Reshaping a nanobody against a Bifidobacterium MarR regulator

The surface this nanobody covers on its target, a MarR family transcriptional regulator from Bifidobacterium, runs from a helix end and its adjoining loop, across a pair of strands and the loop between them, to the start of another helix. All structures and binding effects described here come from computation, and none has been measured.

Target sequence: MNVTDARASKVMESKIDGGSDDDARVHENTTLGNWKTRIVDGRRCVKVMAKRLRSFELTVDDWLILDAIAKHGGITMSRIAEETVLPAATLSRLVDRLTDEALVYRKANPFDRRQIQVYVSQRGMHLLEKVADDLEGE

Starting nanobody: QVQLVESGGGLVQAGGSLRLSCAASGSSFRILYMGWYRQAPGKQRDFLAVINLGGSANYADSVKGRFTISRDNAKNTAYLQMNSLKVEDTAVYYCAAIFNDESDEQYWGQGTQVTVSS

Computed backbone of the complex, before any changes:
């Protein structure tokens, strides 16, 4: 960290002095503005994706789960939670529903039988391929 | 029809290195797992290493730290990098794969001989 950061000192001095309005806003705009832009862009992406996924009867979370599993070929619930950033209870409910719809299935890892993994079924893979074709198409 | 073809075997001095390759063909299903086994004469086929589609690998204790499995999904090929080879590593090395066809069936290659001399 070489922001001249640094250090740290800058937050404290800004508080103490009340900060120069221009300096504080410029610093805030370059740092906080970047975070705000990322968050808003993410929300826009979710809205666009949700509209495209509606014809496939998938939510964005459903698609994120299916895509995460498909990339690994078989993966634990904890790894799915990590990759999708979904709360564990939400993920469990969604994977149960995807299982009921025959899009995923659970099976012991054939190379570590204590570990249960989730896999995408042939039906789930076909659905993912249709989604990918639609997203790449005109 | 599924085919797994191993290559890269041969004769190597103890302490040396070898890299095995296994190319898979003949299926439209994705390959969930690719793995390596070995069999010395008169012994059972031993598990060595496996790698899933996403690159996560598991190893038998006997080869941890000396062998590294990897895969190239675009080529449907797995590799086994074998370092610090010992005479005890002499065996026929087999590639195996499990496809995303919702079965537990493992497909096997024909094997490649590895001989480690002292």
């Amino acid at each position: 960290m070489n922001v001249t950061d640094a250090r740290a000192s800058k937050v404290m001095e800004s508080k103490i002095d009340g900060g120069s309005d221009d300096d504080a806003r410029v610093h805030e705009n370059t740092t906080l503005g970047n975070w705000k832009t990322r968050i808003v862009d993410g929300r826009r992406c979710v809205k666009v994706m949700a509209k495209r996924l509606r014809s496939f009867e998938l939510t964005v979370d459903d698609w994120l789960i299916l895509d995460a599993i498909a990339k690994h070929g078989g993966i634990t619930m904890s790894r799915i939670a990590e990759e999708t950033v979904l709360p564990a209870a939400t993920l469990s409910r969604l994977v149960d529903r995807l299982t009921d719809e025959a899009l995923v299935y659970r099976k012991a890892n054939p190379f570590d039988r204590r570990q249960i993994q989730v896999y995408v079924s042939q039906r789930g893979m076909h659905l993912l391929e249709k989604v990918a074709d639609d997203l790449e198409g005109e | 029809q599924v085919q797994l073809v191993e290559s890269g075997g041969g004769l190597v001095q103890a302490g040396g290195s070898l890299r095995l390759s296994c190319a898979a063909s003949g299926s439209s299903f994705r390959i969930l797992y690719m793995g390596w086994y070995r069999q010395a004469p008169g012994k059972q086929r031993d598990f060595l290493a496996v790698i899933n589609l996403g690159g996560s690998a598991n190893y038998a204790d006997s080869v941890k730290g000396r062998f590294t499995i990897s895969r190239d999904n675009a080529k449907n090929t797995a590799y086994l990098q074998m370092n610090s080879l010992k005479v005890e590593d002499t065996a026929v090395y087999y590639c195996a794969a499990i496809f995303n066809d919702e079965s537990d069936e493992q497909y096997w290659g024909q094997g490649t001989q590895v001989t480690v001399s002292s």

Numbering runs sequentially along each chain, without an antibody scheme. Every substitution is in the nanobody, and each round is compared with the parent, the best design so far.

Round 1 tries E102V in CDR3, and computed binding goes down sharply. The binder's Glu102 lies against target Tyr105 and Ser121 and hydrogen-bonds to the Gln122 backbone. Valine is shorter and has no polar tip, which may explain why the variant cannot be placed reliably.

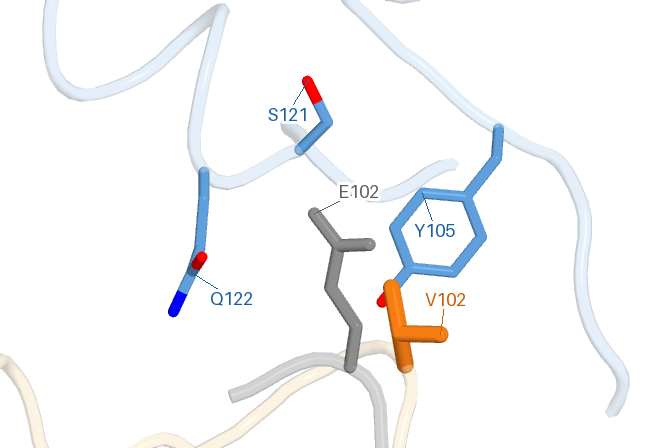
E102V near target Tyr105, Ser121 and Gln122, with the old side chain gray, the new one orange and target residues blue. Throughout, dashed lines are the polar contacts of just the one model drawn; the text goes by what most predictions agree on, which may be fewer bonds.

Round 2 makes D104I in CDR3, which is expected to enhance affinity. Asp104 forms a salt bridge with target Lys107, whereas isoleucine nestles against Tyr105, Lys107, Pro110 and Tyr119. Covering these rings and the lysine's hydrocarbon stem seems worth more than pairing charges. This design becomes the parent.

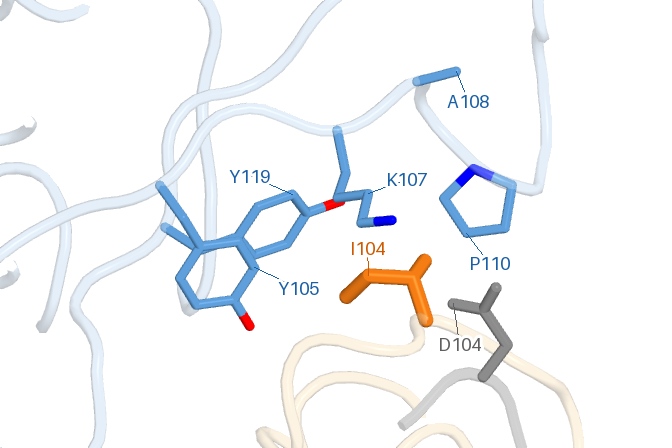
D104I with target Tyr105, Lys107, Pro110 and Tyr119.

In round 3, Y33Q in CDR1 outperforms the parent in silico. Glutamine gives up the tyrosine's packing against target Pro110 and Tyr119 but still touches Phe111 and hydrogen-bonds to Gln117. The binder's Tyr37 and Ala96 now reach Phe111 too, so the slimmer side chain may let that ring settle in. Gln33 is carried forward.

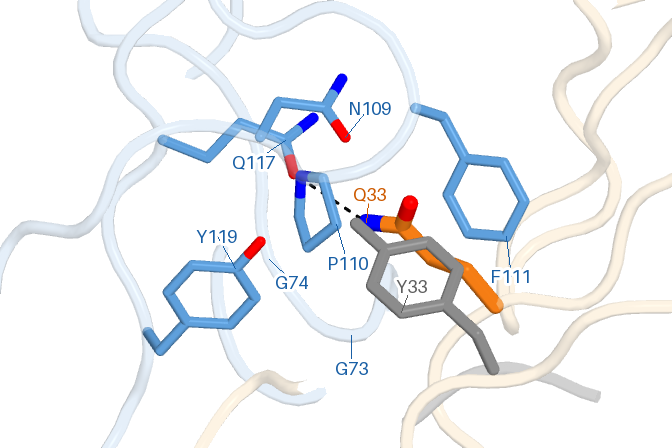
Y33Q with target Pro110, Phe111, Gln117 and Tyr119.

Round 4 combines N100S and I104Y in CDR3, a pair strongly disfavored by the calculation. Position 100 loses its backbone hydrogen bond to target Gln122. Tyr104 gains a hydrogen bond to target Tyr105 but lets go of Pro110. This round cannot apportion the blame, and both are dropped.

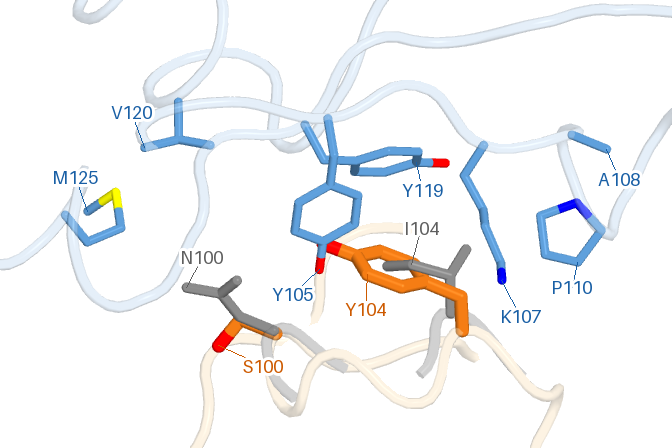
N100S and I104Y with target Tyr105, Lys107, Pro110 and Tyr119.

With I98Y in CDR3, round 5 sends computed binding far down. Ile98 sits against target Pro110, Phe111 and Tyr119. Tyrosine leaves Phe111, reaching Lys107 and hydrogen-bonding to Tyr105, while the binder's Ile104 loses its own contact with Tyr105. The ring probably crowds its neighbors, and isoleucine stays.

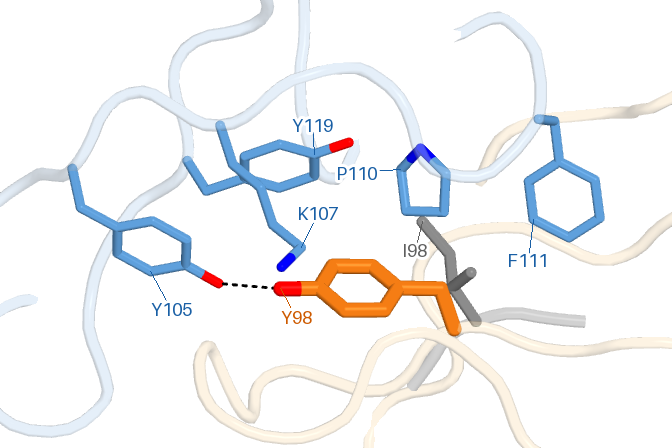
I98Y with target Tyr105, Lys107, Pro110, Phe111 and Tyr119.

Round 6 pairs N52D and G54A in CDR2, and the result is favored by the calculation. Asn52 rests against target His72, and aspartate adds a hydrogen bond to it. Gly54 only grazes Lys71 and His72, while alanine contacts both and forms a backbone-to-backbone hydrogen bond with Lys71. The loop appears to fit the helix end more snugly, though neither substitution can be credited alone. Both enter the parent.

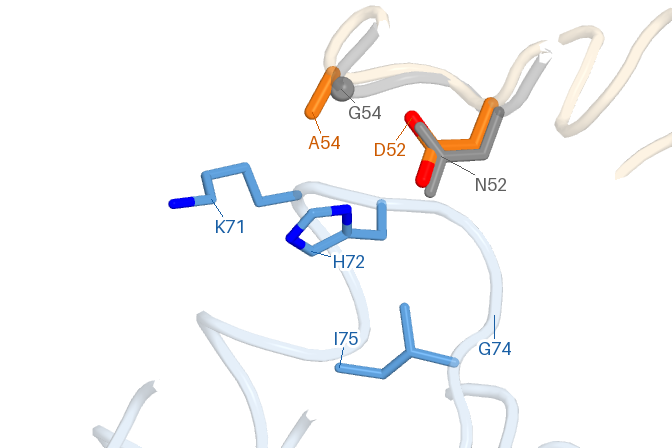
N52D and G54A with target Lys71, His72 and Gly74.

Round 7 tests I104Y alone, and it is expected to reduce affinity greatly. Tyrosine retains the isoleucine's contacts with target Tyr105, Lys107 and Tyr119 but again loses Pro110, and the binder's Glu102 slips off Ser121. This substitution could therefore account for round 4 by itself. The patch seems to suit a compact branched side chain, so Ile104 remains.

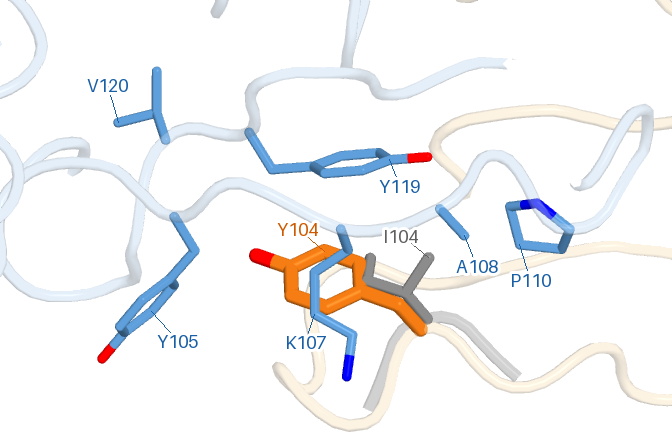
I104Y with target Tyr105, Lys107, Pro110 and Tyr119.

S56R in CDR2, in round 8, leaves computed binding about level. Ser56 is at the fringe of target His72 and Arg79. Arginine makes contact with Arg79 but brings like charges together, and the effects may cancel. The parent keeps serine.

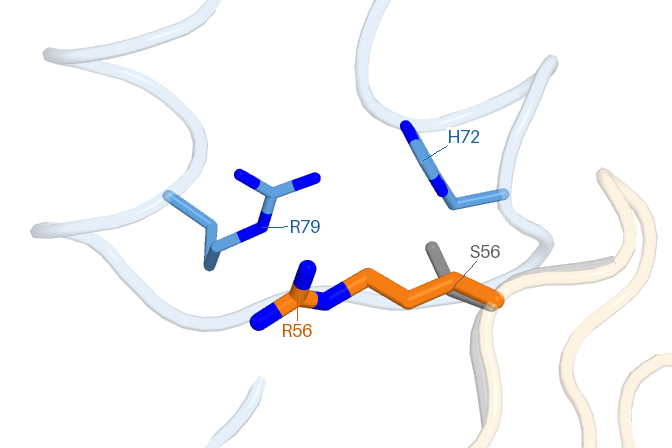
S56R with target His72 and Arg79.

Round 9 introduces L32Y in CDR1, which badly underperforms in silico. Leu32 fits against target Gly73 and Tyr119, and with tyrosine no dependable binding arrangement emerges. A plausible reading is that the space is too tight for a ring. Leucine is retained.

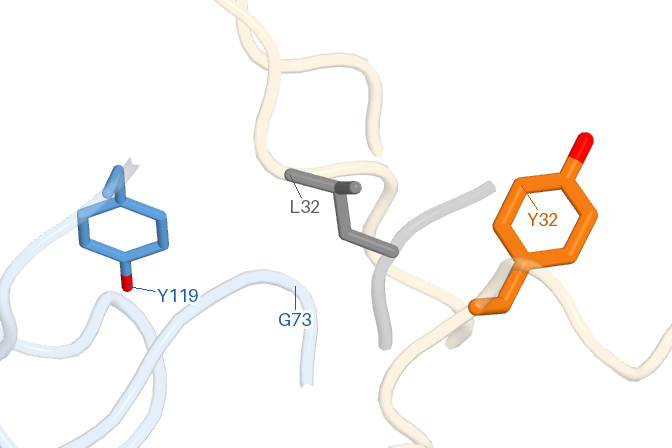
L32Y with target Gly73 and Tyr119.

In round 10, D101V in CDR3 brings computed binding down. Asp101 hardly meets target Gln122, and valine actually gains a backbone hydrogen bond to Tyr105. However, the binder's Asn100 loses its backbone bond to Gln122, and Glu102 comes away from Tyr105 and Ser121. Aspartate, which stays, may help shape the loop.

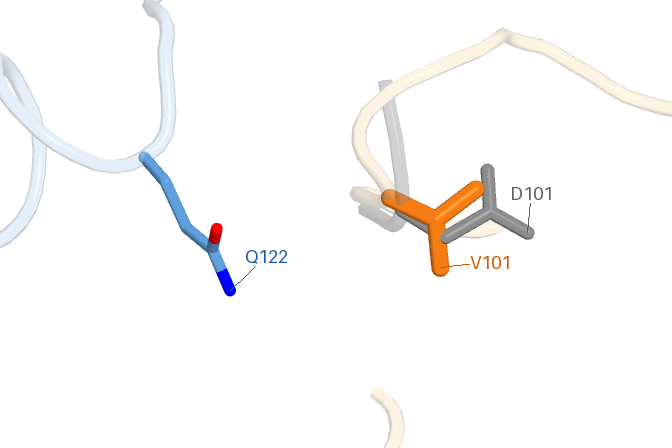
D101V near target Gln122.

Round 11 joins G35S in CDR1 with D52E in CDR2, and the calculation heavily disfavors the pair. In the parent, Gly35 skims target Phe111 and Asp52 bonds to His72. Both replacements are larger, but the variant's placement is too uncertain to show what goes amiss. Neither is kept.

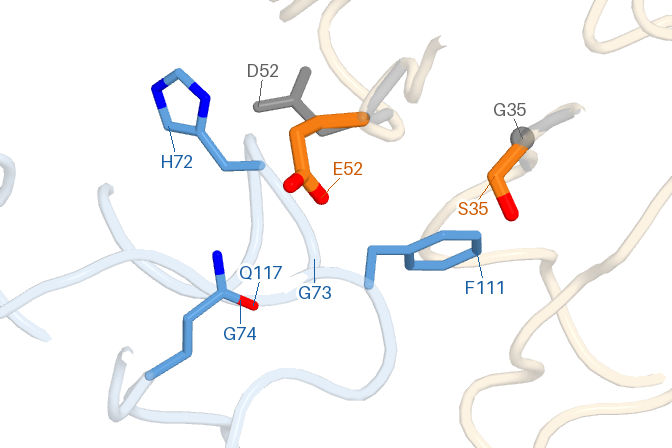
G35S and D52E laid onto the parent's pose, with target His72, Phe111 and Gln117.

Round 12 takes D52E alone, and it underperforms in silico. The longer glutamate forms a salt bridge with target Arg79 but abandons His72, as does the binder's Leu53 side chain. Staying on His72 seems more valuable, so Asp52 remains. This smaller decline suggests that Ser35 added to the loss in round 11.

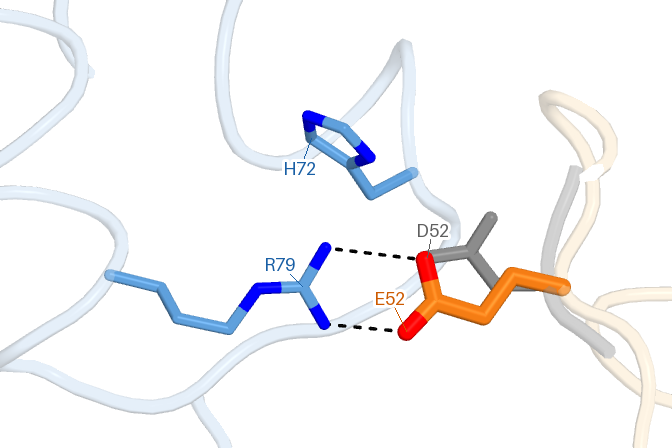
D52E with target His72 and Arg79.

G35K in CDR1, in round 13, is expected to reduce affinity severely. A long, charged side chain replaces the glycine beside target Phe111, and no trustworthy complex results. Together with round 11, this suggests that glycine leaves room the ring needs. It is retained.

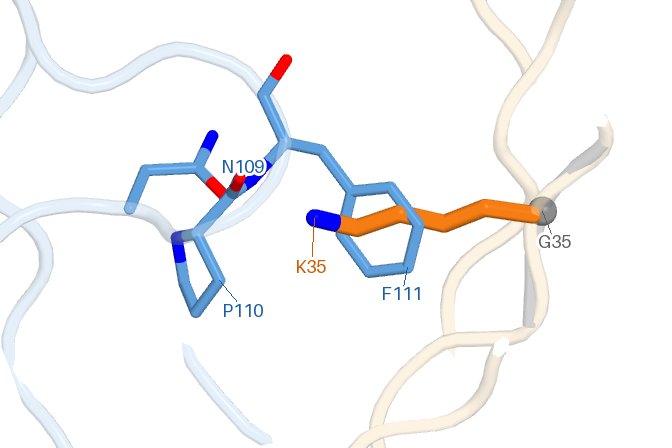
G35K laid onto the parent's pose, with target Asn109, Pro110 and Phe111.

Round 14 tries D52Q in CDR2, and computed binding goes down. Glutamine hydrogen-bonds to the backbone of target Gly74 instead of engaging His72. Like glutamate, it is a carbon longer than aspartate and apparently overshoots. The parent is unchanged.

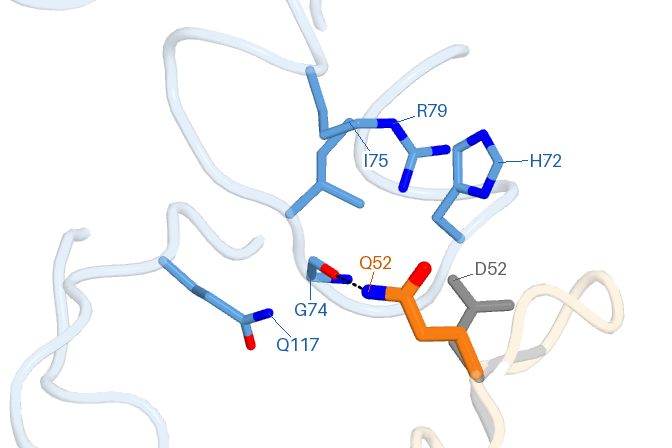
D52Q with target His72, Gly74 and Arg79.

In round 15, D52S and S56Y in CDR2 are together disfavored by the calculation. Ser52 scarcely reaches target His72, while Tyr56 leans against His72 and Arg79. The added packing may not repay the lost hydrogen bond, although neither substitution is isolated. Both are discarded.

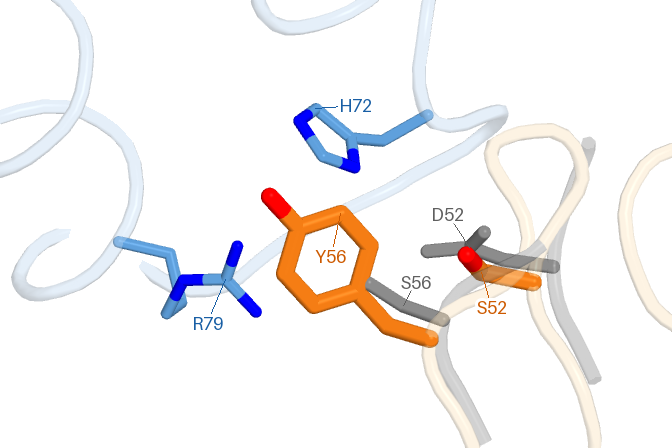
D52S and S56Y with target His72 and Arg79.

Round 16 trims CDR3 with I98V, and computed binding is essentially unchanged. Valine loses target Tyr119 but holds Pro110 and Phe111, suggesting that those are the more important partners here. With no gain, the parent keeps Ile98.

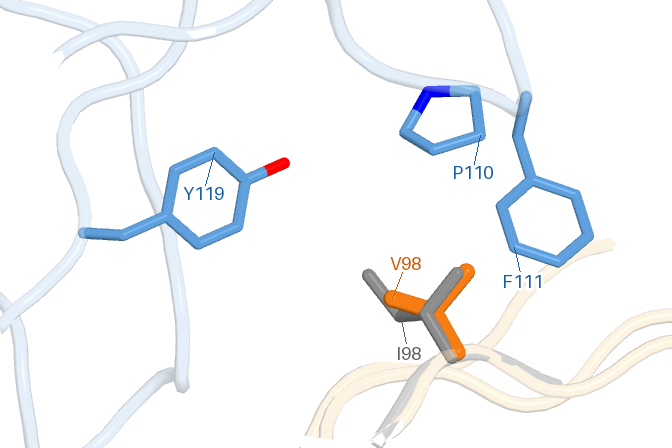
I98V with target Pro110, Phe111 and Tyr119.

D101I in CDR3, in round 17, greatly underperforms in silico. Isoleucine is as marginal to target Gln122 as aspartate is, yet the binder's Glu102 loses its contacts with Tyr105, Ser121 and the Gln122 backbone. As with valine, a branched hydrophobic residue seems to unsettle its neighbor. Asp101 stays.

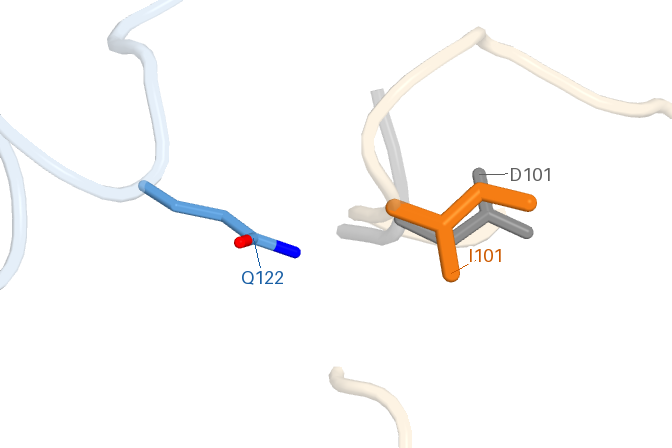
D101I near target Gln122.

Round 18 combines A97I and I98V in CDR3, and computed binding falls steeply. In the parent, Ala97 is at the edge of target Phe111 and Ile98 touches it, but the variant has no credible placement. Since I98V alone is neutral, the bulk at position 97 is the likely cause. Both are rejected.

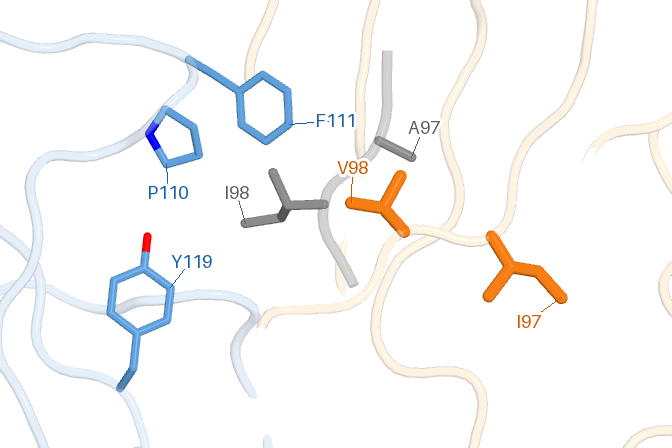
A97I and I98V with target Pro110, Phe111 and Tyr119.

The best design overall is the one from round 6, carrying Y33Q, N52D, G54A and D104I, and the calculation favors it far above the start. Its interface is predicted with confidence.

Final nanobody: QVQLVESGGGLVQAGGSLRLSCAASGSSFRILQMGWYRQAPGKQRDFLAVIDLAGSANYADSVKGRFTISRDNAKNTAYLQMNSLKVEDTAVYYCAAIFNDESIEQYWGQGTQVTVSS

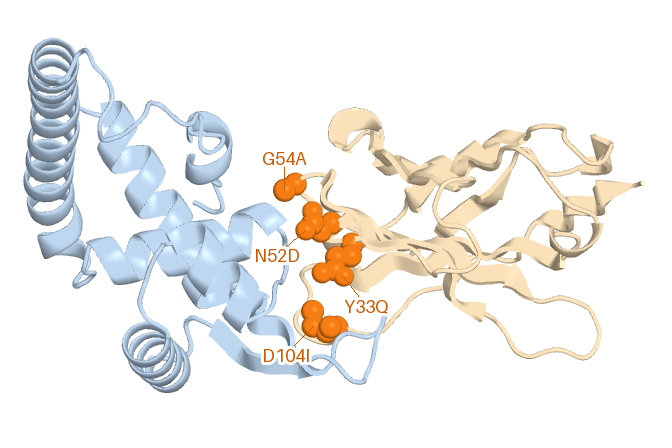
The final complex, with the target pale blue, the nanobody pale orange and side chains that differ from the start as orange spheres.

The predictions favor a binder that cradles target Phe111 with Tyr37, Phe47, Val50, Ala96 and Ile98, leaving Gly35 and Ala97 small. Toward target Pro110 and Tyr119 they prefer aliphatic side chains: leucine at 32, isoleucine or valine at 98 and isoleucine at 104, with tyrosine to be avoided at each. Glutamine suits position 33, where it bonds to target Gln117 and the backbone of Gly73 and Gly74.

At the helix end, the calculations favor a short aspartate at 52 to engage target His72, alongside backbone bonds from Leu53 and Ala54, while longer side chains at 52 fare worse. Near target Tyr105, Ser121 and Gln122, they favor keeping the binder's polar Asn100, Asp101 and Glu102, and avoiding branched hydrophobic residues at 101 and 102.